# Designing a nanobody against GpW

The target is GpW from Burkholderiales.

Target sequence: MAGITLETAQAQLTLYLSAEAKVLSGQSYEIAGRKWTRANLAEIQAGIDLWNNRVKQLTERAAGRGRARTVVVAG

Starting nanobody: QVQLVESGGGLVQAGGSLRLSCAASGATSSINTMTWFRQAPGKEREFVAAVRRNIPYPTYLPSVKGRFTISRDNAKNTVYLQMSSLKPEDTAVYYCGGATSSNSIPEEDIDYWGQGTQVTVSS

The predicted pose of the binder on its target:
């Protein structure tokens, strides 16, 4: 994860969820200059899975469950 | 199996509100996605809103986003659709669908269907 913030990951997940909703309704959606349609649903859902996993990982890091850079503060 | 039973439909004036319920019974732990669909007379069934077990944000049909809210009560195995600012174009039979896969929103991927509940919005 090349410095992706939780806020960025949440925003990306929201974009993919919006794309999913639009193509399910028969509309199209544009992400990063690419137009997505109902034919692209599987790829949109893969993006949802990717960004949901990143949100989960970053949420765990924010809660202090990340790798061992945790310092035990000795009284 | 899983059985799904919708309720809460009825007749309401434009601008009004209704809350639909979808009660699940049986092997409900197998259900990862709960979805509301609707079908107006003479039209194809369309997706309205979905919640998925492992994704913390619901997905909404763009035309209902901001007016409808889907929520889940795990203790009751019930999914709700709170509808507000209702418009005549929201008139339809509303169906609850359940799927075992976390990404199964299209109607062809739905494993379990309810019987439907009629919502009629008068102008």
């Amino acid at each position: 994860m090349a410095g992706i913030t939780l806020e960025t990951a949440q925003a990306q997940l929201t974009l993919y969820l919006s794309a999913e909703a639009k193509v399910l309704s028969g509309q199209s959606y544009e992400i990063a200059g690419r137009k997505w349609t109902r034919a692209n649903l599987a790829e949109i859902q893969a993006g949802i899975d990717l960004w949901n996993n990143r949100v989960k990982q970053l949420t765990e890091r924010a809660a202090g469950r990340g790798r061992a850079r945790t310092v035990v503060v000795a009284g | 199996q899983v059985q799904l039973v919708e309720s809460g439909g009825g007749l309401v004036q434009a601008g009004g509100s209704l809350r639909l319920s979808c009660a699940a019974s049986g092997a409900t732990s197998s259900i990862n996605t709960m979805t509301w669909f609707r079908q107006a007379p003479g039209k194809e069934r369309e997706f309205v809103a979905a919640v998925r077990r492992n994704i913390p944000y619901p997905t909404y049909l763009p035309s209902v986003k901001g007016r409808f809210t889907i929520s889940r009560d795990n203790a009751k195995n019930t999914v709700y659709l709170q509808m507000s600012s209702l418009k005549p174009e929201d008139t339809a039979v509303y169906y609850c669908g359940g799927a075992t896969s976390s990404n199964s929103i299209p109607e062809e991927d739905i494993d379990y269907w309810g019987q439907g509940t009629q919502v009629t919005v008068s102008s």

All structures and binding outcomes here are computed predictions, and none has been measured in an assay.

## Design 1: Ile55Met and Thr59Arg

Both mutations lie in the binder's CDR2 loop, where Ile55 packs against target Leu17 and Ile48, and Thr59 hydrogen-bonds to target Glu20 and touches Ala21. With the starting nanobody as the incumbent, or best design so far, the pair lowers predicted affinity. No reliable binding pose emerges. Either longer side chain might crowd the target's helices.

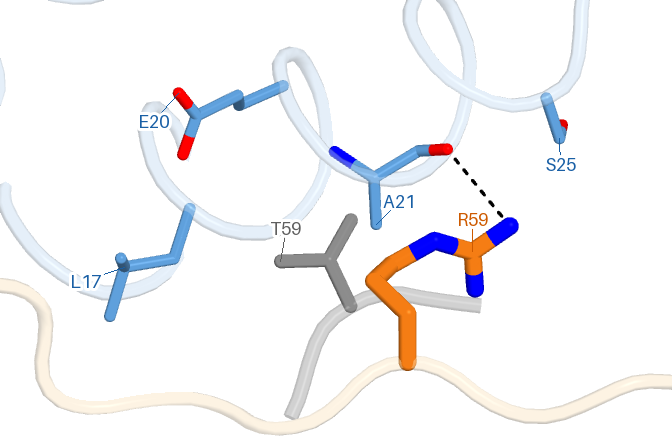
Thr59Arg near target Leu17, Glu20 and Ala21, with the old side chain gray, the new one orange and target residues blue. In every panel, a dashed line is a polar contact in that particular model; only those that persist from model to model count as bonds in the text.

## Design 2: Asn54Ala and Ile105Asn

Binder Asn54, in CDR2, makes a backbone hydrogen bond with target Asn52, while Ile105, in CDR3, rests on target Leu24. With both mutated, predicted binding falls below the incumbent's. The pose is uncertain, but a polar asparagine is plausibly a poor partner for leucine.

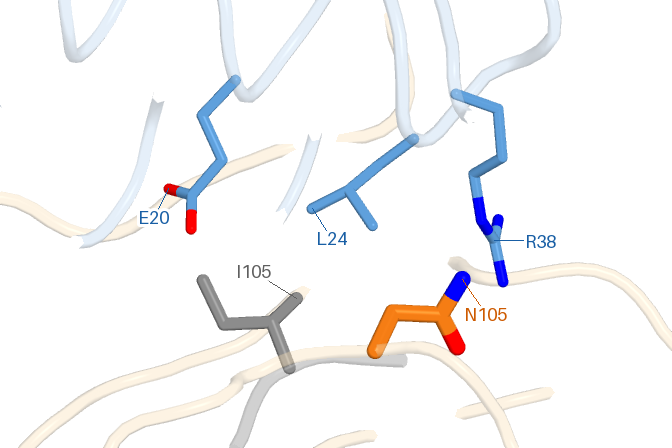
Ile105Asn beside target Glu20, Leu24 and Arg38.

## Design 3: Ile55Asn and Tyr57Lys

In CDR2, Ile55 covers target Leu17 and Ile48, and Tyr57 covers target Leu13 and Leu17. This pair of mutations is predicted to underperform the incumbent. The binder cannot be placed with confidence, perhaps because more polar residues now face a hydrophobic patch.

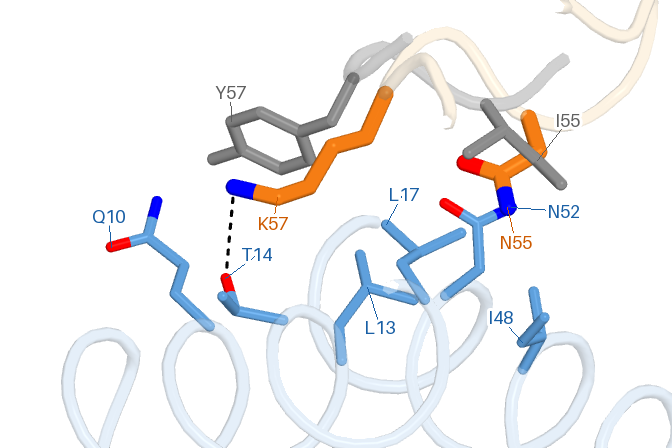
Tyr57Lys and Ile55Asn with target Leu13, Leu17 and Ile48.

## Design 4: Tyr57Ile and Pro106Gln

Binder Tyr57 lies on target Leu13 and Leu17, and Pro106, in CDR3, meets target Leu24, Arg38 and Leu41. The mutations keep predicted affinity near baseline, and the incumbent stays.

Both new residues retain their partners, with Gln106 now hydrogen-bonding to target Arg38. Binder Ile105 gains contact with target Glu20, but binder Thr59 loses its hydrogen bond and Asn103 its packing on target Gln45. These changes may cancel out.

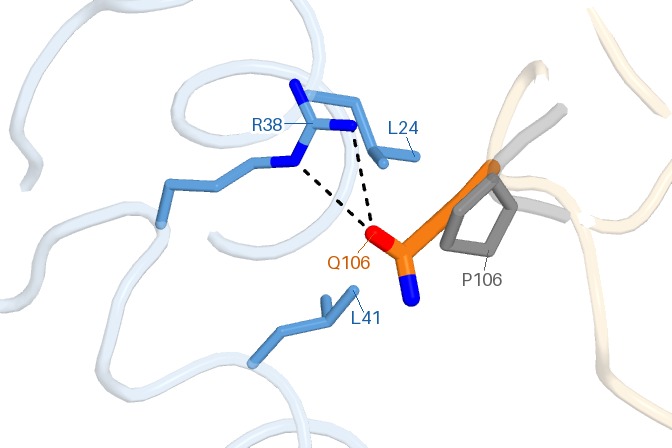
Pro106Gln among target Leu24, Arg38 and Leu41.

## Design 5: Arg52Glu and Ile55Tyr

In CDR2, Arg52 forms a salt bridge with target Glu20, and Ile55 touches target Leu17 and Ile48. With these mutations, computed binding drops far below the incumbent's. There is no dependable pose. Repulsion between two glutamates is a likely cause, though the tyrosine's bulk may contribute.

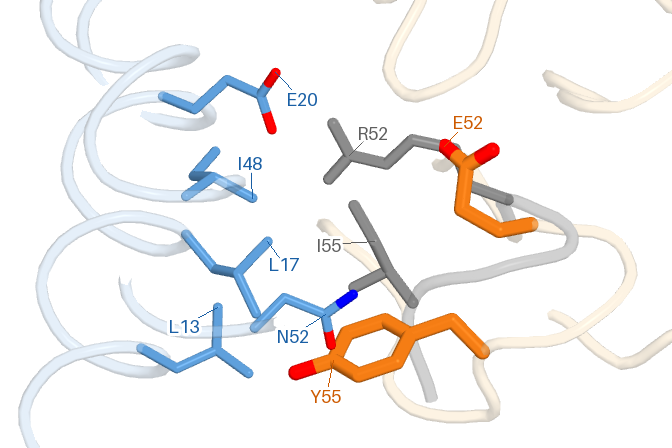
Ile55Tyr and Arg52Glu, laid onto the earlier design's pose, near target Leu17, Glu20 and Ile48.

## Design 6: Asn54Asp and Ile55Gln

Binder Asn54 has a backbone hydrogen bond with target Asn52, and neighboring Ile55 packs against target Leu17 and Ile48. The mutant is expected to underperform the incumbent. Its contacts are unresolved, but as in design 3, a polar residue at binder position 55 may suit that nonpolar surface poorly.

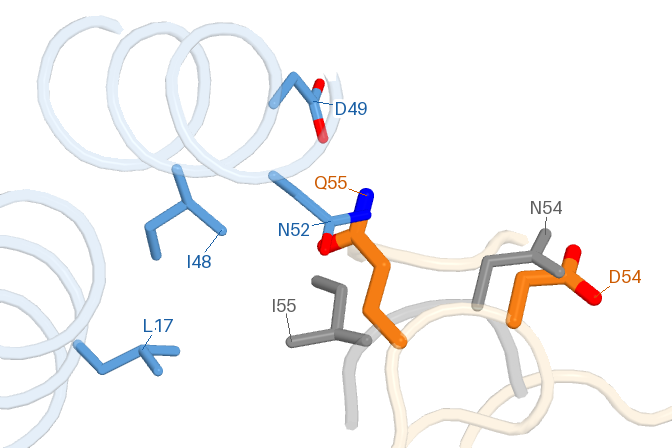
Ile55Gln and Asn54Asp, overlaid on the earlier design's pose, with target Leu17, Ile48, Asp49 and Asn52.

## Design 7: Tyr57Lys

Binder Tyr57, which contacts target Leu13 and Leu17, now changes alone. Lysine leaves predicted affinity about level, and the incumbent stays. Lys57 gives up target Leu13 but keeps Leu17 and hydrogen-bonds to Thr14, apparently an even trade. This points to Ile55Asn as the main liability in design 3.

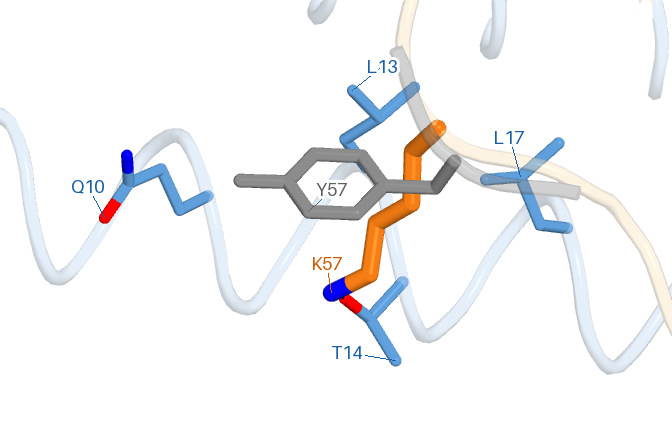
Tyr57Lys beside target Leu13, Thr14 and Leu17.

## Design 8: Thr59Val and Ile105Tyr

Binder Thr59 hydrogen-bonds to target Glu20 and touches Ala21, while binder Ile105 sits against target Leu24. With both replaced, modelled binding is down against the incumbent. No trustworthy pose shows whether the missing hydroxyl or the added ring is responsible.

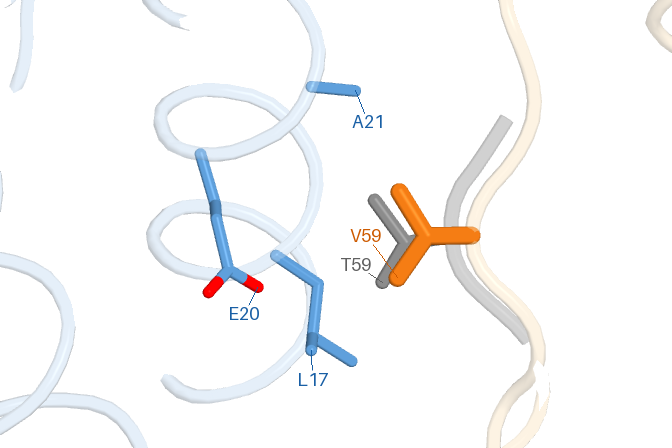
Thr59Val near target Leu17, Glu20 and Ala21.

## Design 9: Thr59Val

Alone, this mutation swaps a hydroxyl for a methyl group on the binder residue contacting target Glu20 and Ala21. It is predicted to outperform the incumbent by a wide margin and is carried forward.

Val59 loses the hydrogen bond but still packs on target Ala21. A small nonpolar side chain probably costs less to bury here than threonine, whose hydrogen bond may not repay the loss of surrounding water. The comparison also implicates Ile105Tyr in design 8.

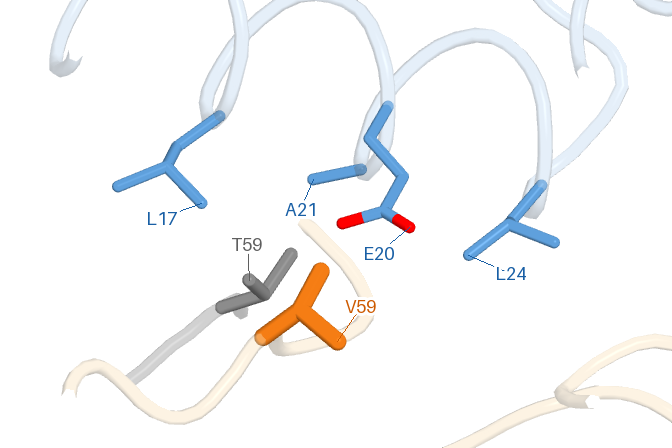
Thr59Val with target Leu17, Glu20, Ala21 and Leu24.

## Design 10: Tyr57Phe and Pro106Glu

Binder Tyr57 touches target Leu13 and Leu17, and binder Pro106 nestles against target Leu24, Arg38 and Leu41. The mutations sharply lower predicted affinity, leaving no reliable pose. Since position 57 tolerates lysine, glutamate is the likelier culprit: a charge beside two leucines may be costly even with an arginine nearby.

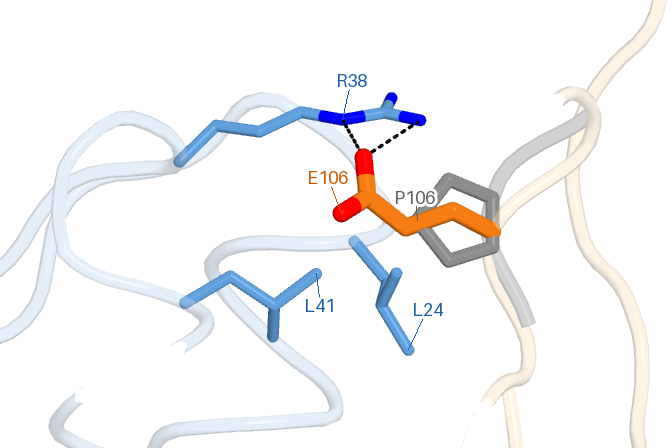
Pro106Glu among target Leu24, Arg38 and Leu41.

## Design 11: Asn54Gln and Pro106Ile

Binder Asn54 shares a backbone hydrogen bond with target Asn52, and binder Pro106 contacts target Leu24, Arg38 and Leu41. After these mutations, predicted binding is down against the incumbent.

Gln54 keeps the bond and binder Ile105 gains contact with target Glu20, but Ile106 only grazes proline's partners. Proline's compact ring may therefore matter more than hydrophobicity alone.

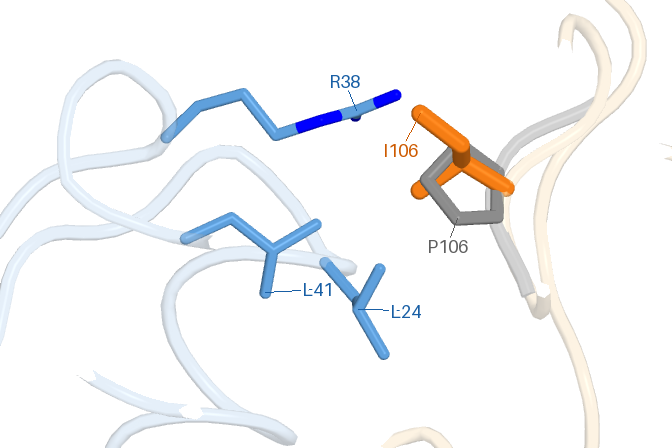
Pro106Ile near target Leu24, Arg38 and Leu41.

## Design 12: Ile55Leu and Asn103His

In the incumbent, Ile55 packs on target Ile48. Asn103, in CDR3, packs on target Gln45, makes a backbone hydrogen bond with it, and hydrogen-bonds to target Asp49. The mutant is predicted to outperform the incumbent, and both mutations are kept.

Leu55 reaches target Asn52 as well as Ile48, while His103 preserves the old contacts and adds packing on target Asp49. Broader packing may outweigh the loss of binder Asn54's backbone bond, though neither mutation can be credited alone.

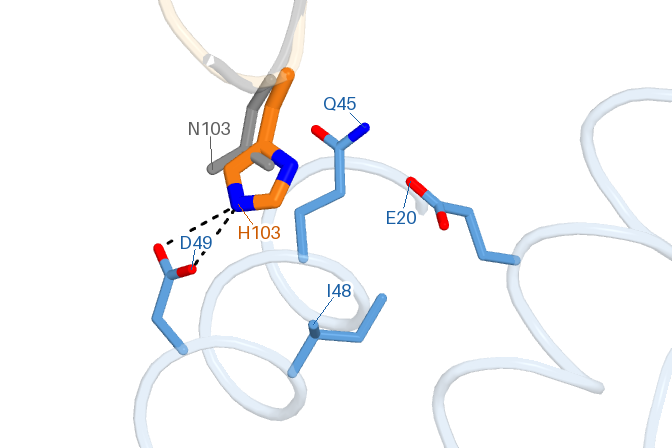
Asn103His beside target Gln45, Ile48 and Asp49.

## Design 13: Pro56Val and Ser101Arg

Pro56, in CDR2, only brushes target Asn52, and Ser101, in CDR3, has no stable target contact. Together the mutations raise predicted affinity, giving a new incumbent.

Val56 makes a backbone hydrogen bond with target Asn52 and packs on Lys56, whereas Arg101 finds no steady partner. Binder Asn54 regains its bond to target Asn52, His103 reaches target Ile48, and framework Pro62 loses contact with target Ser25. Replacing proline frees a backbone NH, which could explain the gain, but the two mutations are not tested separately.

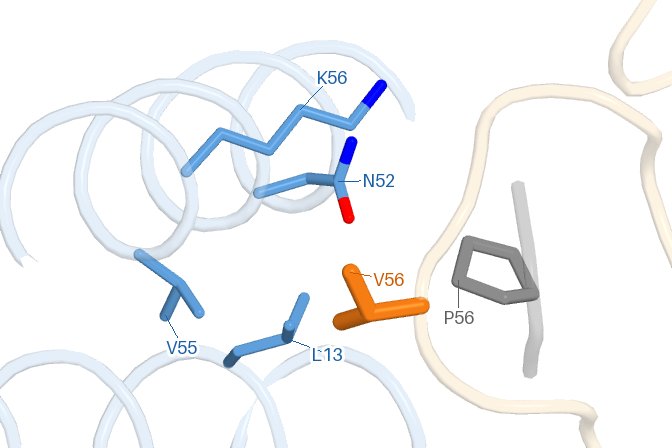
Pro56Val with target Asn52, Val55 and Lys56.

## Design 14: Ile105Leu

Binder Ile105 rests on target Leu24. With leucine in its place, predicted binding is essentially flat, and the incumbent stays. Leu105 touches target Glu20 as well as Leu24, and binder Pro62 gains target Lys22, but binder His103 loses target Ile48. A similarly sized aliphatic residue seems to serve equally well.

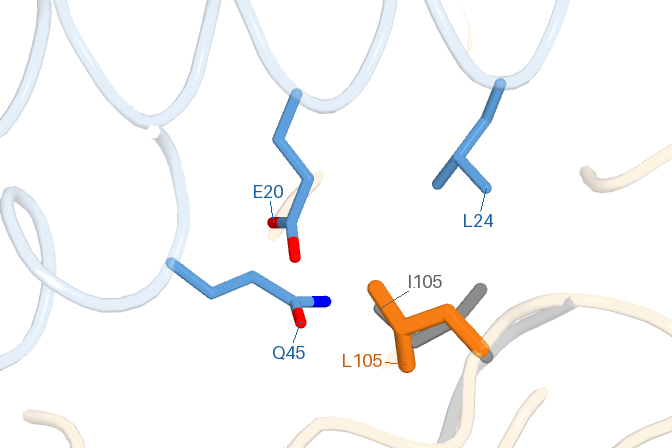
Ile105Leu near target Glu20, Leu24 and Gln45.

## Design 15: Tyr57Ala and Val59Arg

Binder Tyr57 covers target Leu13 and Leu17, and binder Val59 meets target Ala21. This pair of mutations is predicted to fall far short of the incumbent. The pose is unresolved. Alanine probably sacrifices packing, while arginine, also present in design 1, may be too large and polar for its site.

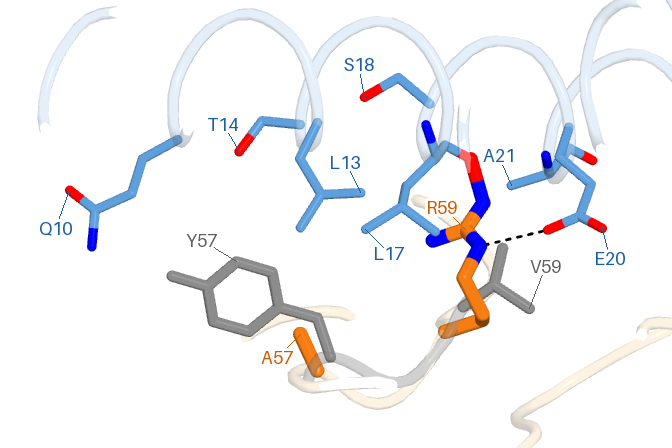
Val59Arg and Tyr57Ala with target Leu13, Leu17, Glu20 and Ala21.

## Design 16: Arg52Glu and Glu108Gln

Binder Arg52 forms a salt bridge with target Glu20, and Glu108, in CDR3, forms another with target Arg38. The mutations greatly lower predicted affinity.

Glu52 has no stable partner, and Gln108 scarcely reaches target Arg38. Binder Leu55 shifts from target Ile48 to Leu17, binder Val56 gains packing on target Asn52 and Val55, and binder Pro106 loses target Leu41. Losing both charge pairs probably dominates.

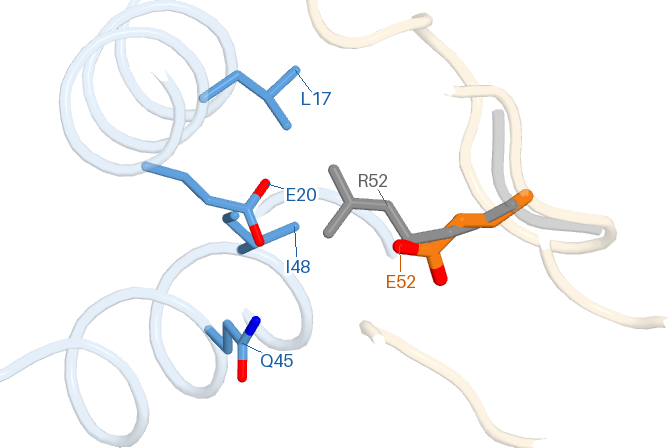
Arg52Glu near target Leu17, Glu20, Gln45 and Ile48.

## Design 17: Arg52Lys

This mutation retains the positive charge with which binder Arg52 engages target Glu20. Computed binding drops far below the incumbent's. Lys52 still forms the salt bridge, and binder Pro62 gains contact with target Lys22, so the contacts do not explain the loss. Arginine's flat guanidinium group may offer a hydrogen-bonding geometry that lysine cannot match.

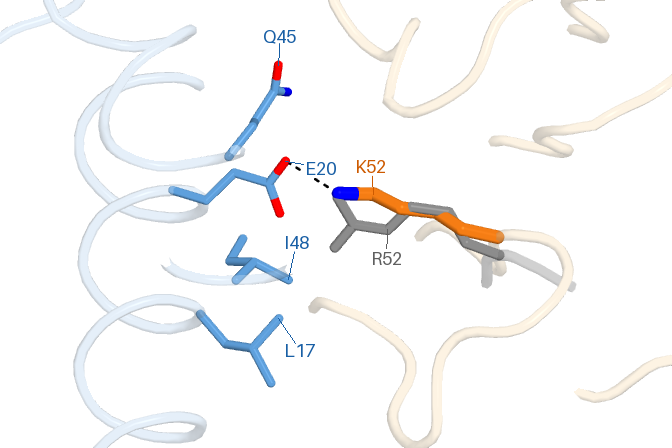
Arg52Lys beside target Leu17, Glu20, Gln45 and Ile48.

## Design 18: Arg52Asn and Asn54Asp

Binder Arg52 pairs with target Glu20, and binder Asn54 now has backbone hydrogen bonds with target Asn52 and Lys56. The mutant is predicted to underperform the incumbent severely.

Asp54 keeps those bonds, but the binder's new asparagine has no lasting target contact. Framework Phe47 moves from target Leu24 to Ala21, binder Pro106 loses target Arg38, and binder Val56 and Val59 gain target Val55 and Leu17, respectively. Removing the arginine is the likeliest cause.

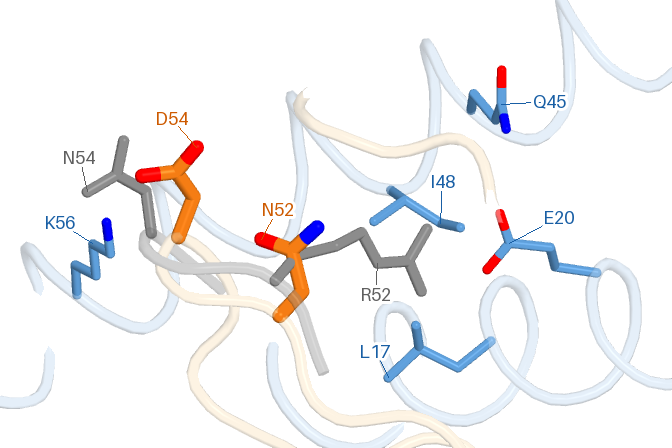
Asn54Asp and Arg52Asn with target Glu20, Ile48 and Lys56.

## Design 19: Arg52Ser and Tyr57His

Binder Arg52 bridges to target Glu20, and binder Tyr57 lies across target Leu13 and Leu17. Relative to the incumbent, these mutations steeply lower predicted affinity. No pose can be trusted, but serine cannot form the salt bridge, and the result agrees with every other replacement of this arginine.

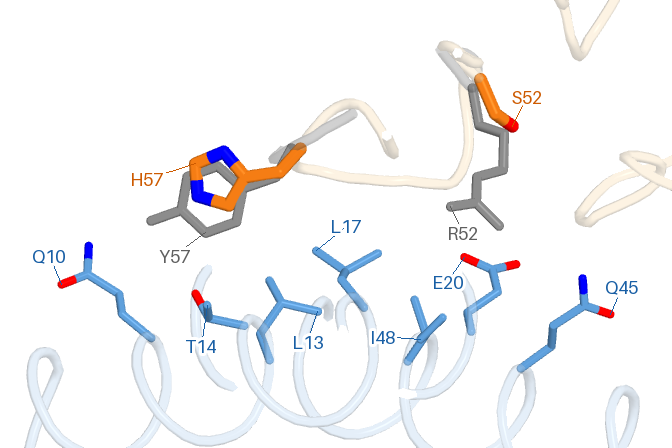
Tyr57His and Arg52Ser, laid onto the earlier design's pose, near target Leu13, Leu17 and Glu20.

## The final design

Design 13 is the best overall. It carries Ile55Leu, Pro56Val, Thr59Val, Ser101Arg and Asn103His, has a confidently modelled interface, and is predicted to bind far better than the starting nanobody.

Final sequence: QVQLVESGGGLVQAGGSLRLSCAASGATSSINTMTWFRQAPGKEREFVAAVRRNLVYPVYLPSVKGRFTISRDNAKNTVYLQMSSLKPEDTAVYYCGGATRSHSIPEEDIDYWGQGTQVTVSS

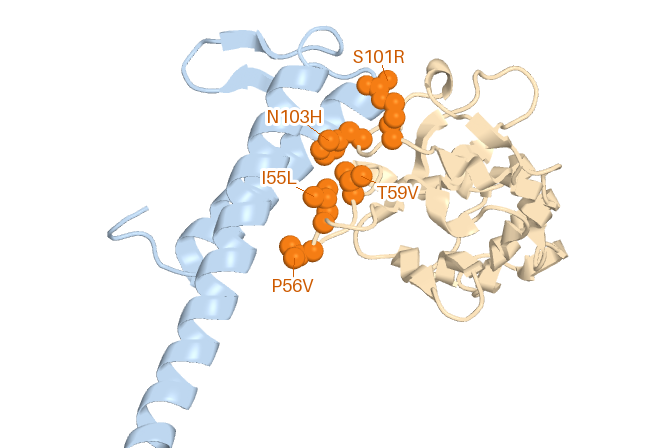
The final complex, with the target pale blue, the binder pale orange and side chains that differ from the start as orange spheres.

## What GpW wants from a binder

The predictions favor arginine at binder position 52, opposite target Glu20, where even lysine is no substitute. They also favor a small nonpolar valine at position 59, against target Ala21. Leu55 with His103, and Val56 with Arg101, are favored as pairs, and all but Arg101 contact the target helix spanning Gln45 to Lys56.

In CDR3, the favored arrangement places isoleucine or leucine at 105 against target Leu24, proline at 106 against target Leu24, Arg38 and Leu41, and glutamate at 108 opposite target Arg38, although that salt bridge is never tested alone. Binder position 57 is more permissive, accepting tyrosine, lysine or, alongside Gln106, isoleucine, all of which reach target Leu17.

The predictions argue against replacing binder Arg52, or placing tyrosine at 105 or a polar amide at 55. Less certainly, because the evidence comes from paired mutations, they also disfavor arginine at 59 and glutamate or isoleucine at 106.